Designing a minibinder against Sm D2

The target is the small nuclear ribonucleoprotein Sm D2 from Fagaceae.

Target sequence: MEEDVVKNEEEEFNTGPLSVLMMSVKNNTQVLINCRNNKKLLGRVRAFDRHCNMVLENVREMWTEVPKTGKGKKKAHPVNKDRFISKMFLRGDSVIIVLRNPK

Starting minibinder: SSEEEMEEIQELFEEIGKLLAKLEKKDPKLALKMEQKLVKIMQKYDMPEAQIKMVKKHIKKLKKAIKKAQ

Predicted complex (target, then binder):
């Protein structure tokens, strides 16, 4: 029956890494996304596709910068940066890893 | 150890692309619905047209693949 087919597909989506994206869309839960530009995104997935393209909502974008030292005698300490983005599109080819927010 | 746990987590998410590719093979109509929903939300949020056009290209290719399989 159609329900049996749906259950099999739901089992794959509910038990694997794809479930993190599915749960975010369904239950409005946060995910942590590591991107290739050394930025992390903490936000909610509104929609995604088979290429991992996504629309994200209420995003906290986070990254670390190392300022240049003028004299070169001692190493600068990393500085954590963030900004808030209410809505954004993320290309799937920018995604390295998606994690459920451990909260 | 926590180093082993981090490696396992990283390897797990390399599998996302493979699982999404399996979705296209197993249920291409569902894959199409997901991309159409993505475009609708991009339009609702006034995302740049270039980004919307890119996803529309993926939809066009997927529709062709579904039609060939019939």
């Amino acid at each position: 029956m159609e329900e049996d087919v749906v259950k099999n597909e739901e089992e794959e989506f509910n038990t694997g890494p794809l479930s993190v994206l599915m749960m975010s869309v369904k239950n409005n839960t946060q995910v942590l996304i590591n991107c290739r530009n050394n930025k992390k995104l903490l936000g909610r997935v509104r929609a995604f596709d088979r290429h991992c393209n996504m629309v994200l909502e209420n995003v906290r974008e986070m990254w670390t910068e190392v300022p240049k030292t003028g004299k070169g005698k001692k190493k600068a300490h990393p500085v954590n940066k963030d900004r808030f983005i209410s809505k954004m599109f993320l290309r799937g080819d920018s995604v390295i890893i998606v994690l459920r927010n451990p909260k | 150890s926590s180093e082993e746990e981090m490696e396992e987590i990283q390897e797990l998410f390399e599998e996302i692309g493979k699982l999404l590719a399996k979705l296209e093979k197993k249920d291409p109509k569902l894959a199409l619905k997901m991309e159409q929903k993505l475009v609708k939300i991009m339009q609702k949020y006034d995302m740049p047209e270039a980004q919307i056009k890119m996803v529309k290209k993926h939809i066009k290719k997927l529709k062709k693949a579904i039609k060939k399989a019939q």

Every structure and outcome here comes from a prediction model, not from measurement, and real binding may differ.

1. The variant L20Y + E24D is a poorer predicted binder than the starting design. Both edits lie in the binder's first helix, where a leucine becomes an aromatic residue and an acidic side chain is shortened. Neither design can be placed reliably on the target, so contacts offer no explanation. The start remains the template, meaning the best design so far, on which the next variant is built.

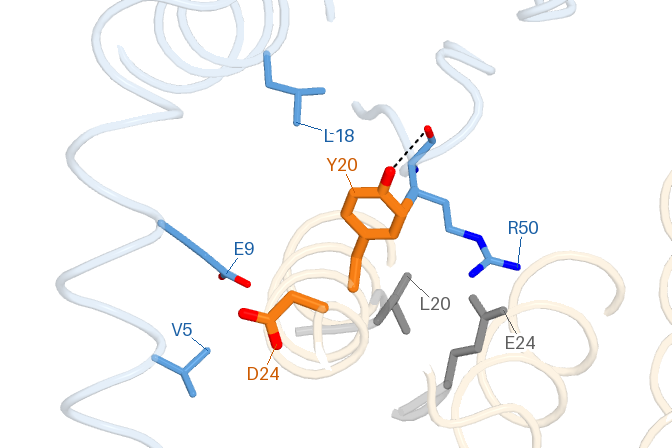
L20Y + E24D near target V5, E9, L18 and R50, with the old binder laid onto the new pose, old side chains in gray, new ones in orange and target residues in blue. Only one of the repeated predictions is pictured each time, with dashes for its possible hydrogen bonds; only those that persist from model to model count as bonds in the text.

2. D27Y is favored by the calculation. The binder now takes up a defined pose, with this loop tyrosine lying against target E9. An aspartate there might have been repelled by the glutamate, whereas a neutral ring can rest along its side chain. This variant becomes the template.

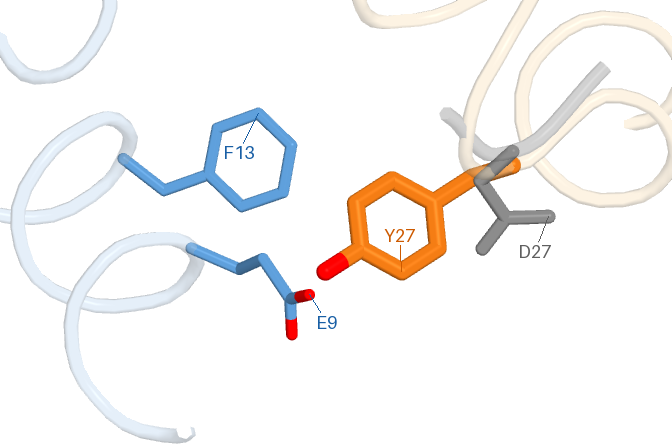
D27Y with target E9 and F13.

3. With V55Q, we get a poorer predicted binder. Binder V55, in the third helix, packs against target F89, and with glutamine in its place the pose becomes uncertain. A polar amide is probably a worse neighbor for that ring than a compact hydrocarbon side chain. We keep the valine.

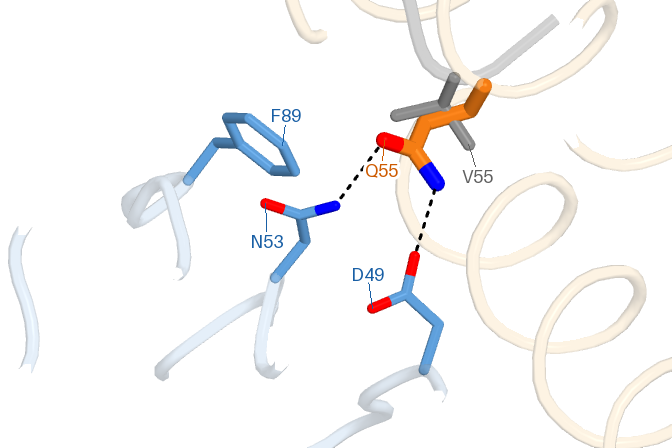
V55Q with target D49, N53 and F89.

4. Y27E + Y45S + Q51F is strongly disfavored by the calculation, and no dependable pose remains. In the template, binder Y45 in the second helix packs against the target's V55, E57 and K87 and hydrogen-bonds to R46 and E57. Serine is too short to span that surface. The other edits put an acid back at the position facing target E9 and a bulky ring where binder Q51 meets target F89. Any of these could contribute, and none is kept.

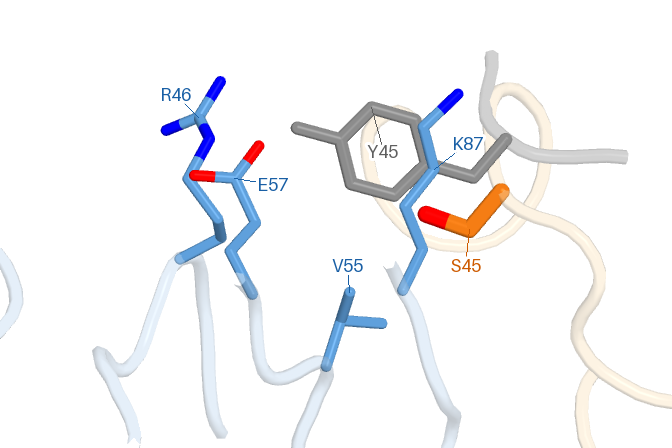
Y45S with target R46, V55, E57 and K87, the variant laid onto the earlier pose.

5. F13Y + L20A + E35Y + Y45F also gives a much poorer predicted binder, which the model cannot place with confidence. Binder F13 gains a hydroxyl where it lay against the target's nonpolar V95 and I96, and binder L20 loses most of the side chain that touched target L18, R50 and C52. Binder E35 gives up the charge behind its salt bridge to target R50, while Y45 loses its hydrogen-bonding hydroxyl. We cannot apportion the blame, and the template stands.

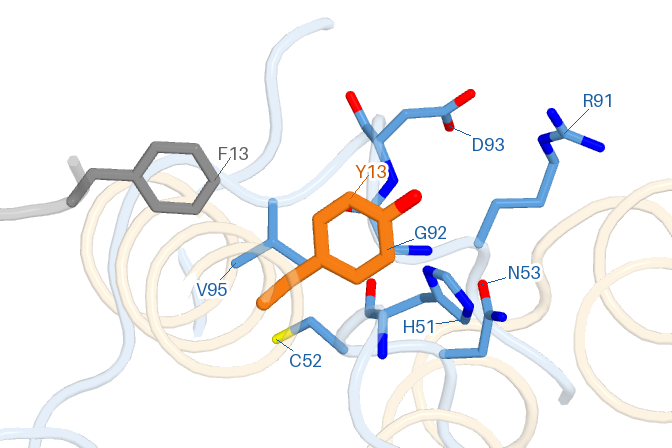
F13Y with target H51, C52, N53, R91 and V95, the variant laid onto the earlier pose.

6. The calculation heavily disfavors A31Y + Y45K + L62Q, again leaving the pose unresolved. Binder A31 and L62 only graze target R50, so the best-connected residue being replaced is Y45. Lysine lacks its flat ring and would bring a positive charge near target R46 and K87. That is a plausible cause, though a tyrosine at 31 might also crowd the site. We discard all three edits.

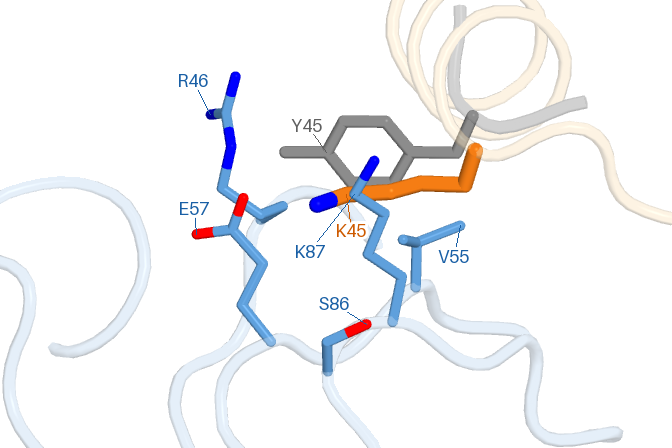
Y45K with target R46, V55, E57, S86 and K87, the variant laid onto the earlier pose.

7. E5Y + L12V, both in the first helix, yields a better predicted binder. The glutamate had no consistent partner, but Y5 packs against target L99 and P102. The smaller V12 stays on target P17 and exchanges I97 for V20. Elsewhere, binder E15 reaches target P17 and binder L62 settles on target R50, while binder F13 leaves target V95. New nonpolar packing may explain the gain, and the two edits go forward together.

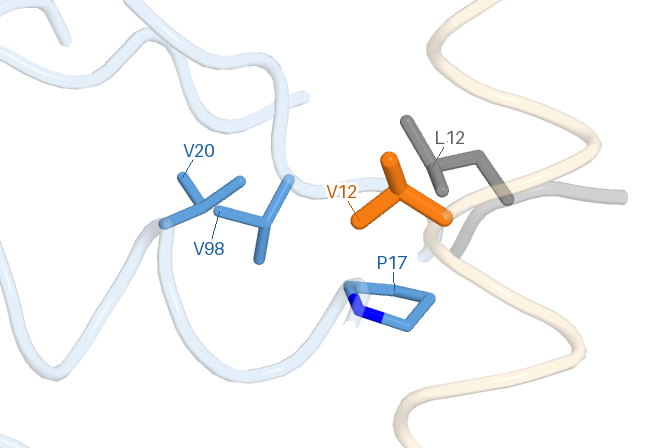
L12V with target P17, V20 and V98, the old binder laid onto the new pose.

8. The variant E15N + L20Y + K26F is disfavored by the calculation. Binder Y20 keeps target L18 and R50, trades C52 for F48 and D49, and hydrogen-bonds to the D49 backbone. However, binder N15 only brushes target P17, F26 finds no lasting partner, and binder L62 comes off target R50. A new hydrogen bond evidently does not guarantee a better prediction, and the template is unchanged.

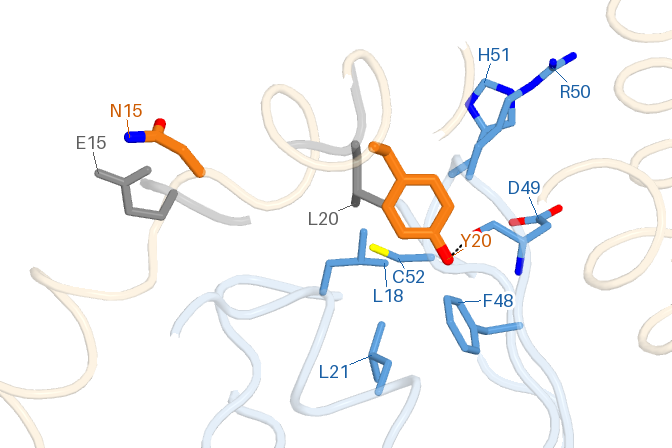
L20Y and E15N with target L18, L21, F48, D49, R50 and C52.

9. Y5Q + F13Y + L20V is a far poorer predicted binder, with no trustworthy placement. The edits remove the ring that lay on target L99 and P102, add a hydroxyl where binder F13 meets target I96 and I97, and shorten the side chain facing target L18, R50 and C52. Each alters a packing residue of the first helix, so we cannot single one out. The variant is dropped.

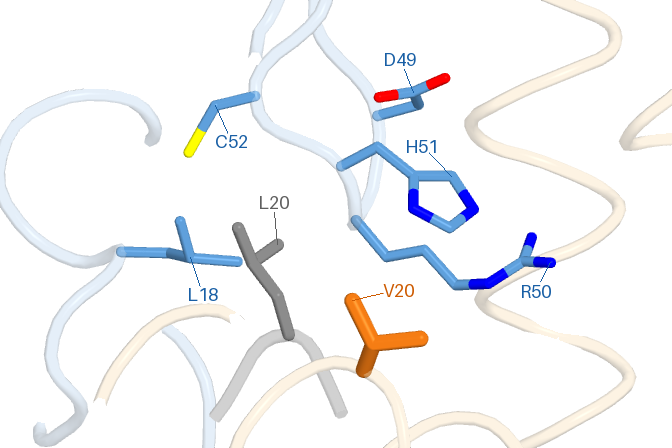
L20V with target L18, D49, R50, H51 and C52.

10. The calculation favors K37E + Q51E + H58E. Binder E51 keeps its position's contact with target F89 and adds a salt bridge to R91. Binder E58 retains the backbone hydrogen bond to target R50 and the packing on H51, and its side chain now forms a salt bridge with R50 and a hydrogen bond with H51. Binder E37 only skims target R46. Acids seem to suit this arginine-rich face, although no edit is tested alone. All three enter the template.

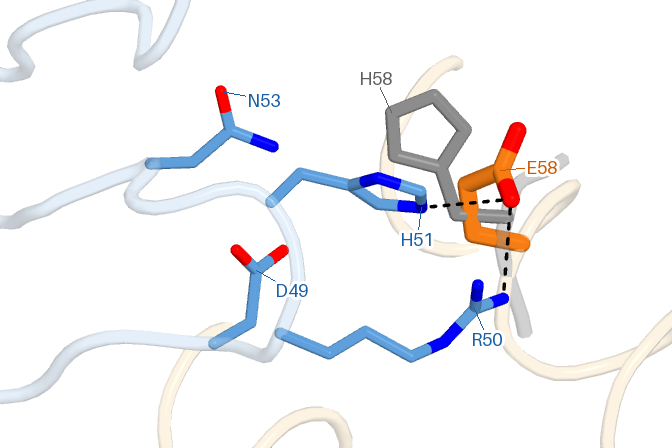
H58E with target D49, R50, H51 and N53.

11. I16N + A31L + E35D + I41V makes a better predicted binder, in a shifted pose. Binder L31 packs against target R50, which alanine hardly reached. Binder D35 preserves the salt bridge to R50, though it still sits near the like-charged target D49, and binder V41 covers target R46, A47 and V55 as isoleucine did. Binder E37 now forms a salt bridge with target R46. Meanwhile, the first helix loses packing, including that of position 16 on target P17 and L18. The second helix's gains may outweigh this loss, and we carry the whole set forward.

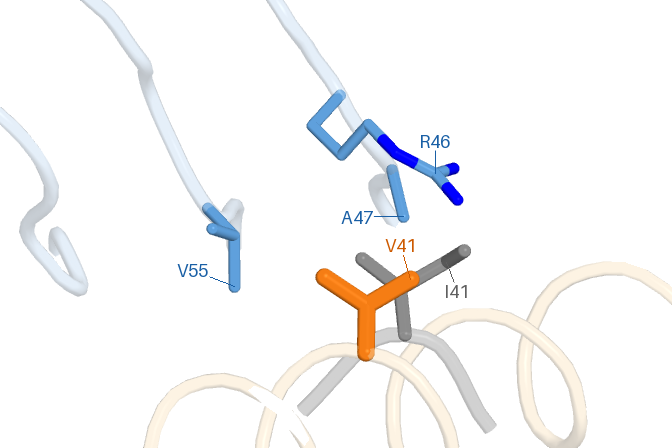
I41V with target R46, A47 and V55.

12. With Y5R + L31E, the design is a much poorer predicted binder and loses its defined pose. Binder L31 was packed against target R50, and although glutamate could in principle pair with arginine, nonpolar bulk may be more useful there. Binder Y5 has no stable target contact in this template, so contacts would not explain any cost of replacing it. Neither edit stays.

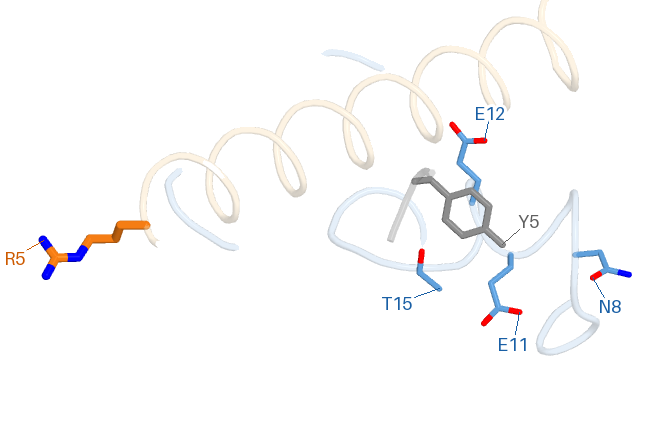
Y5R with target N8, E11, E12 and T15, the variant laid onto the earlier pose.

13. Y5N + F13I + D35R + L38Y is sharply disfavored, and the model cannot settle on a pose. Binder Y5 and F13 have little or no target contact at this stage, but the other two positions are central. D35R turns the partner of target R50 into a like charge. Binder L38 nestles among target A47, F48, D49, N53 and M54, where tyrosine may not fit. These two are the likelier culprits, and we retain the template.

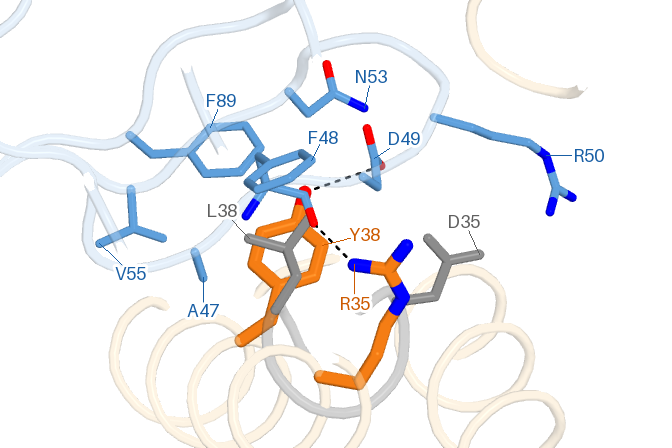
L38Y and D35R with target A47, F48, D49, R50, N53, V55 and F89.

14. F13L + E58H leaves predicted binding about the same, although the pose moves. Binder position 13 goes from a glancing contact with target I96 to no steady one. Binder H58 still packs against target H51 but lacks the salt bridge to R50, which suggests that this bridge is dispensable here. With no clear gain, the edits are not adopted.

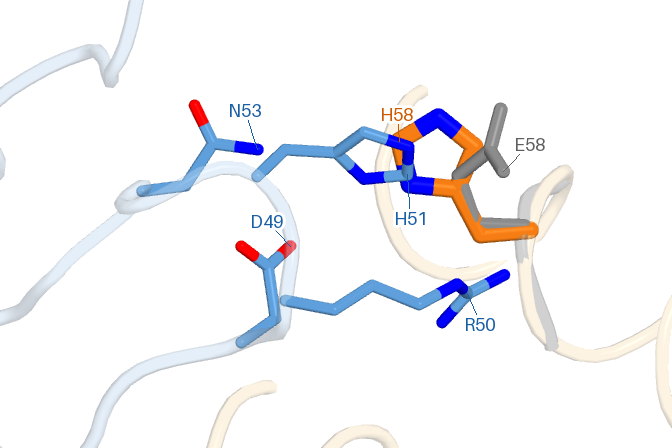
E58H with target D49, R50, H51 and N53.

15. F13W + L20V + M47I is favored by the calculation, and the pose shifts. Binder W13 packs against target P17 and C52 and hydrogen-bonds to the backbone of I96. The first helix engages more broadly, with V12 on target I97, L19 on target S19, and N16 hydrogen-bonded to the backbone of target L18. Binder V20 stays on target R50, so valine is tolerated here despite its presence in variant 9. Binder I47, in a loop, keeps target F89 but loses K87 and M88, and binder E58 loses its salt bridge. The large indole, with its hydrogen-bond donor, may anchor the helix, though its effect is not isolated. This becomes the template.

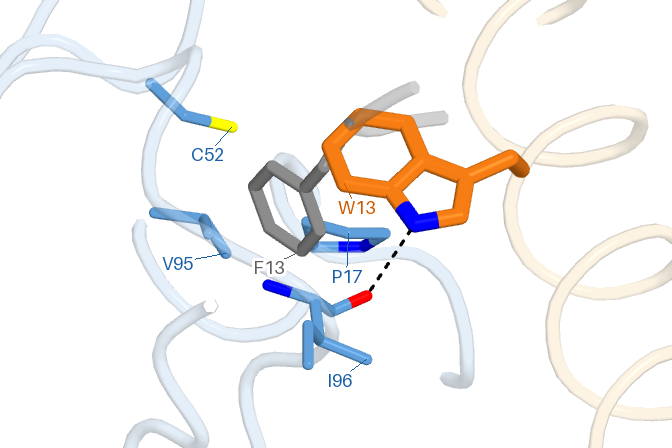
F13W with target P17, C52, V95 and I96, the old binder laid onto the new pose.

16. The calculation is essentially indifferent to I9V + V12A + L19M. Binder V9 holds target I96 but loses I97, A12 only lightly touches the target around G16 and I97, and M19 keeps target S19 while exchanging L18 for M22. This stretch of the first helix appears to tolerate modest changes among nonpolar residues. We stay with the template.

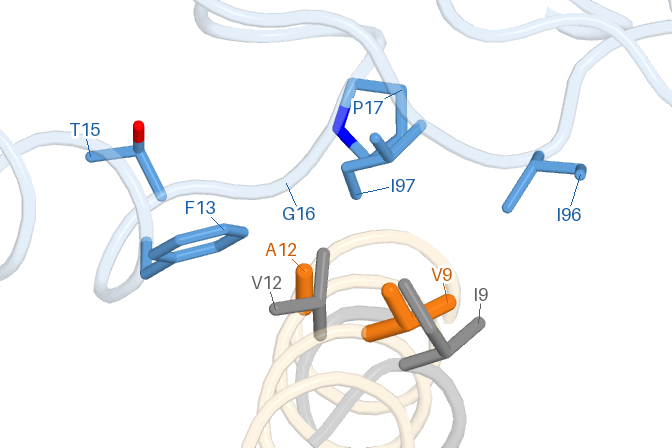
V12A and I9V with target F13, T15, G16, P17, I96 and I97.

17. K22A + D35Q + M42I is a far poorer predicted binder. Binder position 22 has no regular target contact before or after, and I42 packs against target F89 as methionine did. Binder Q35 hydrogen-bonds to target D49 and removes the like-charge pairing, but it gives up the salt bridge to R50. Binder E58 regains its own bridge to R50, while binder Y45 loses packing on target E57. Losing the charge at 35 is a likely cause, consistent with variants 5 and 13, but it is never tested alone. These edits are set aside.

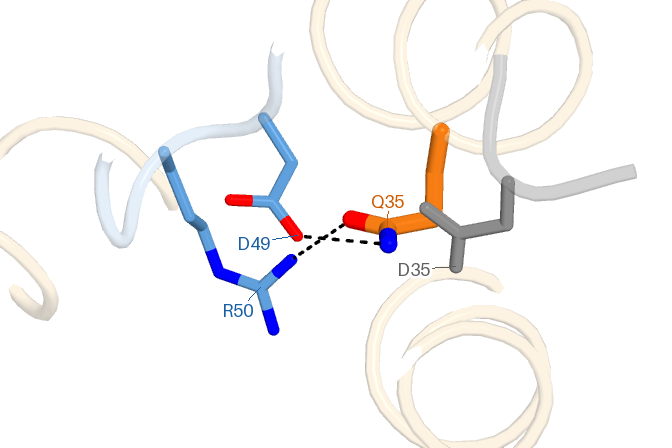
D35Q with target D49 and R50.

The best design overall is variant 15, which accumulates the edits of variants 2, 7, 10, 11 and 15. It is a far better predicted binder than the start, and its interface is modelled with confidence.

Final minibinder: SSEEYMEEIQEVWEENGKLVAKLEKKYPKLLLKMDQELVKVMQKYDIPEAEIKMVKKEIKKLKKAIKKAQ

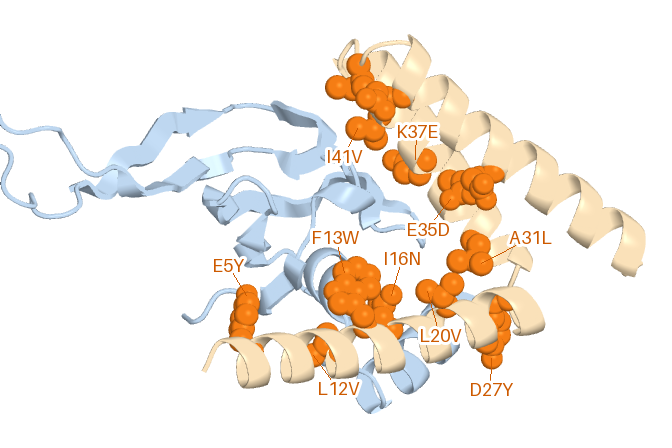
The final complex, with the target in pale blue, the binder in pale orange and side chains that differ from the start as orange spheres.

What does this target want from a binder? The predictions favor a second helix that lays nonpolar side chains along the target's stretch from R46 to V55: binder M34, L38 and V41, followed by Y45, which packs and hydrogen-bonds at target E57. They favor acids facing the target's arginines, with binder E24 and D35 at R50, E37 at R46 and E51 at R91. Nonpolar packing accompanies these charges, with binder V20, L31 and L62 against target R50, and binder M42, I47 and M54 against target F89. In the first helix, the favored design has modest nonpolar residues at 9, 12 and 19, tryptophan at 13 and asparagine at 16, the last two hydrogen-bonding to the target's backbone.

As for what to avoid, the calculation disfavors glutamine at binder position 55. It also disfavors every variant that removes the acid at 35, replaces Y45, puts tyrosine at 13, 20 or 38, or replaces Y5 once it is present, even though Y5 ends up without a steady contact. Apart from V55Q, these warnings come from combined edits, so they mark positions to treat with care rather than established causes.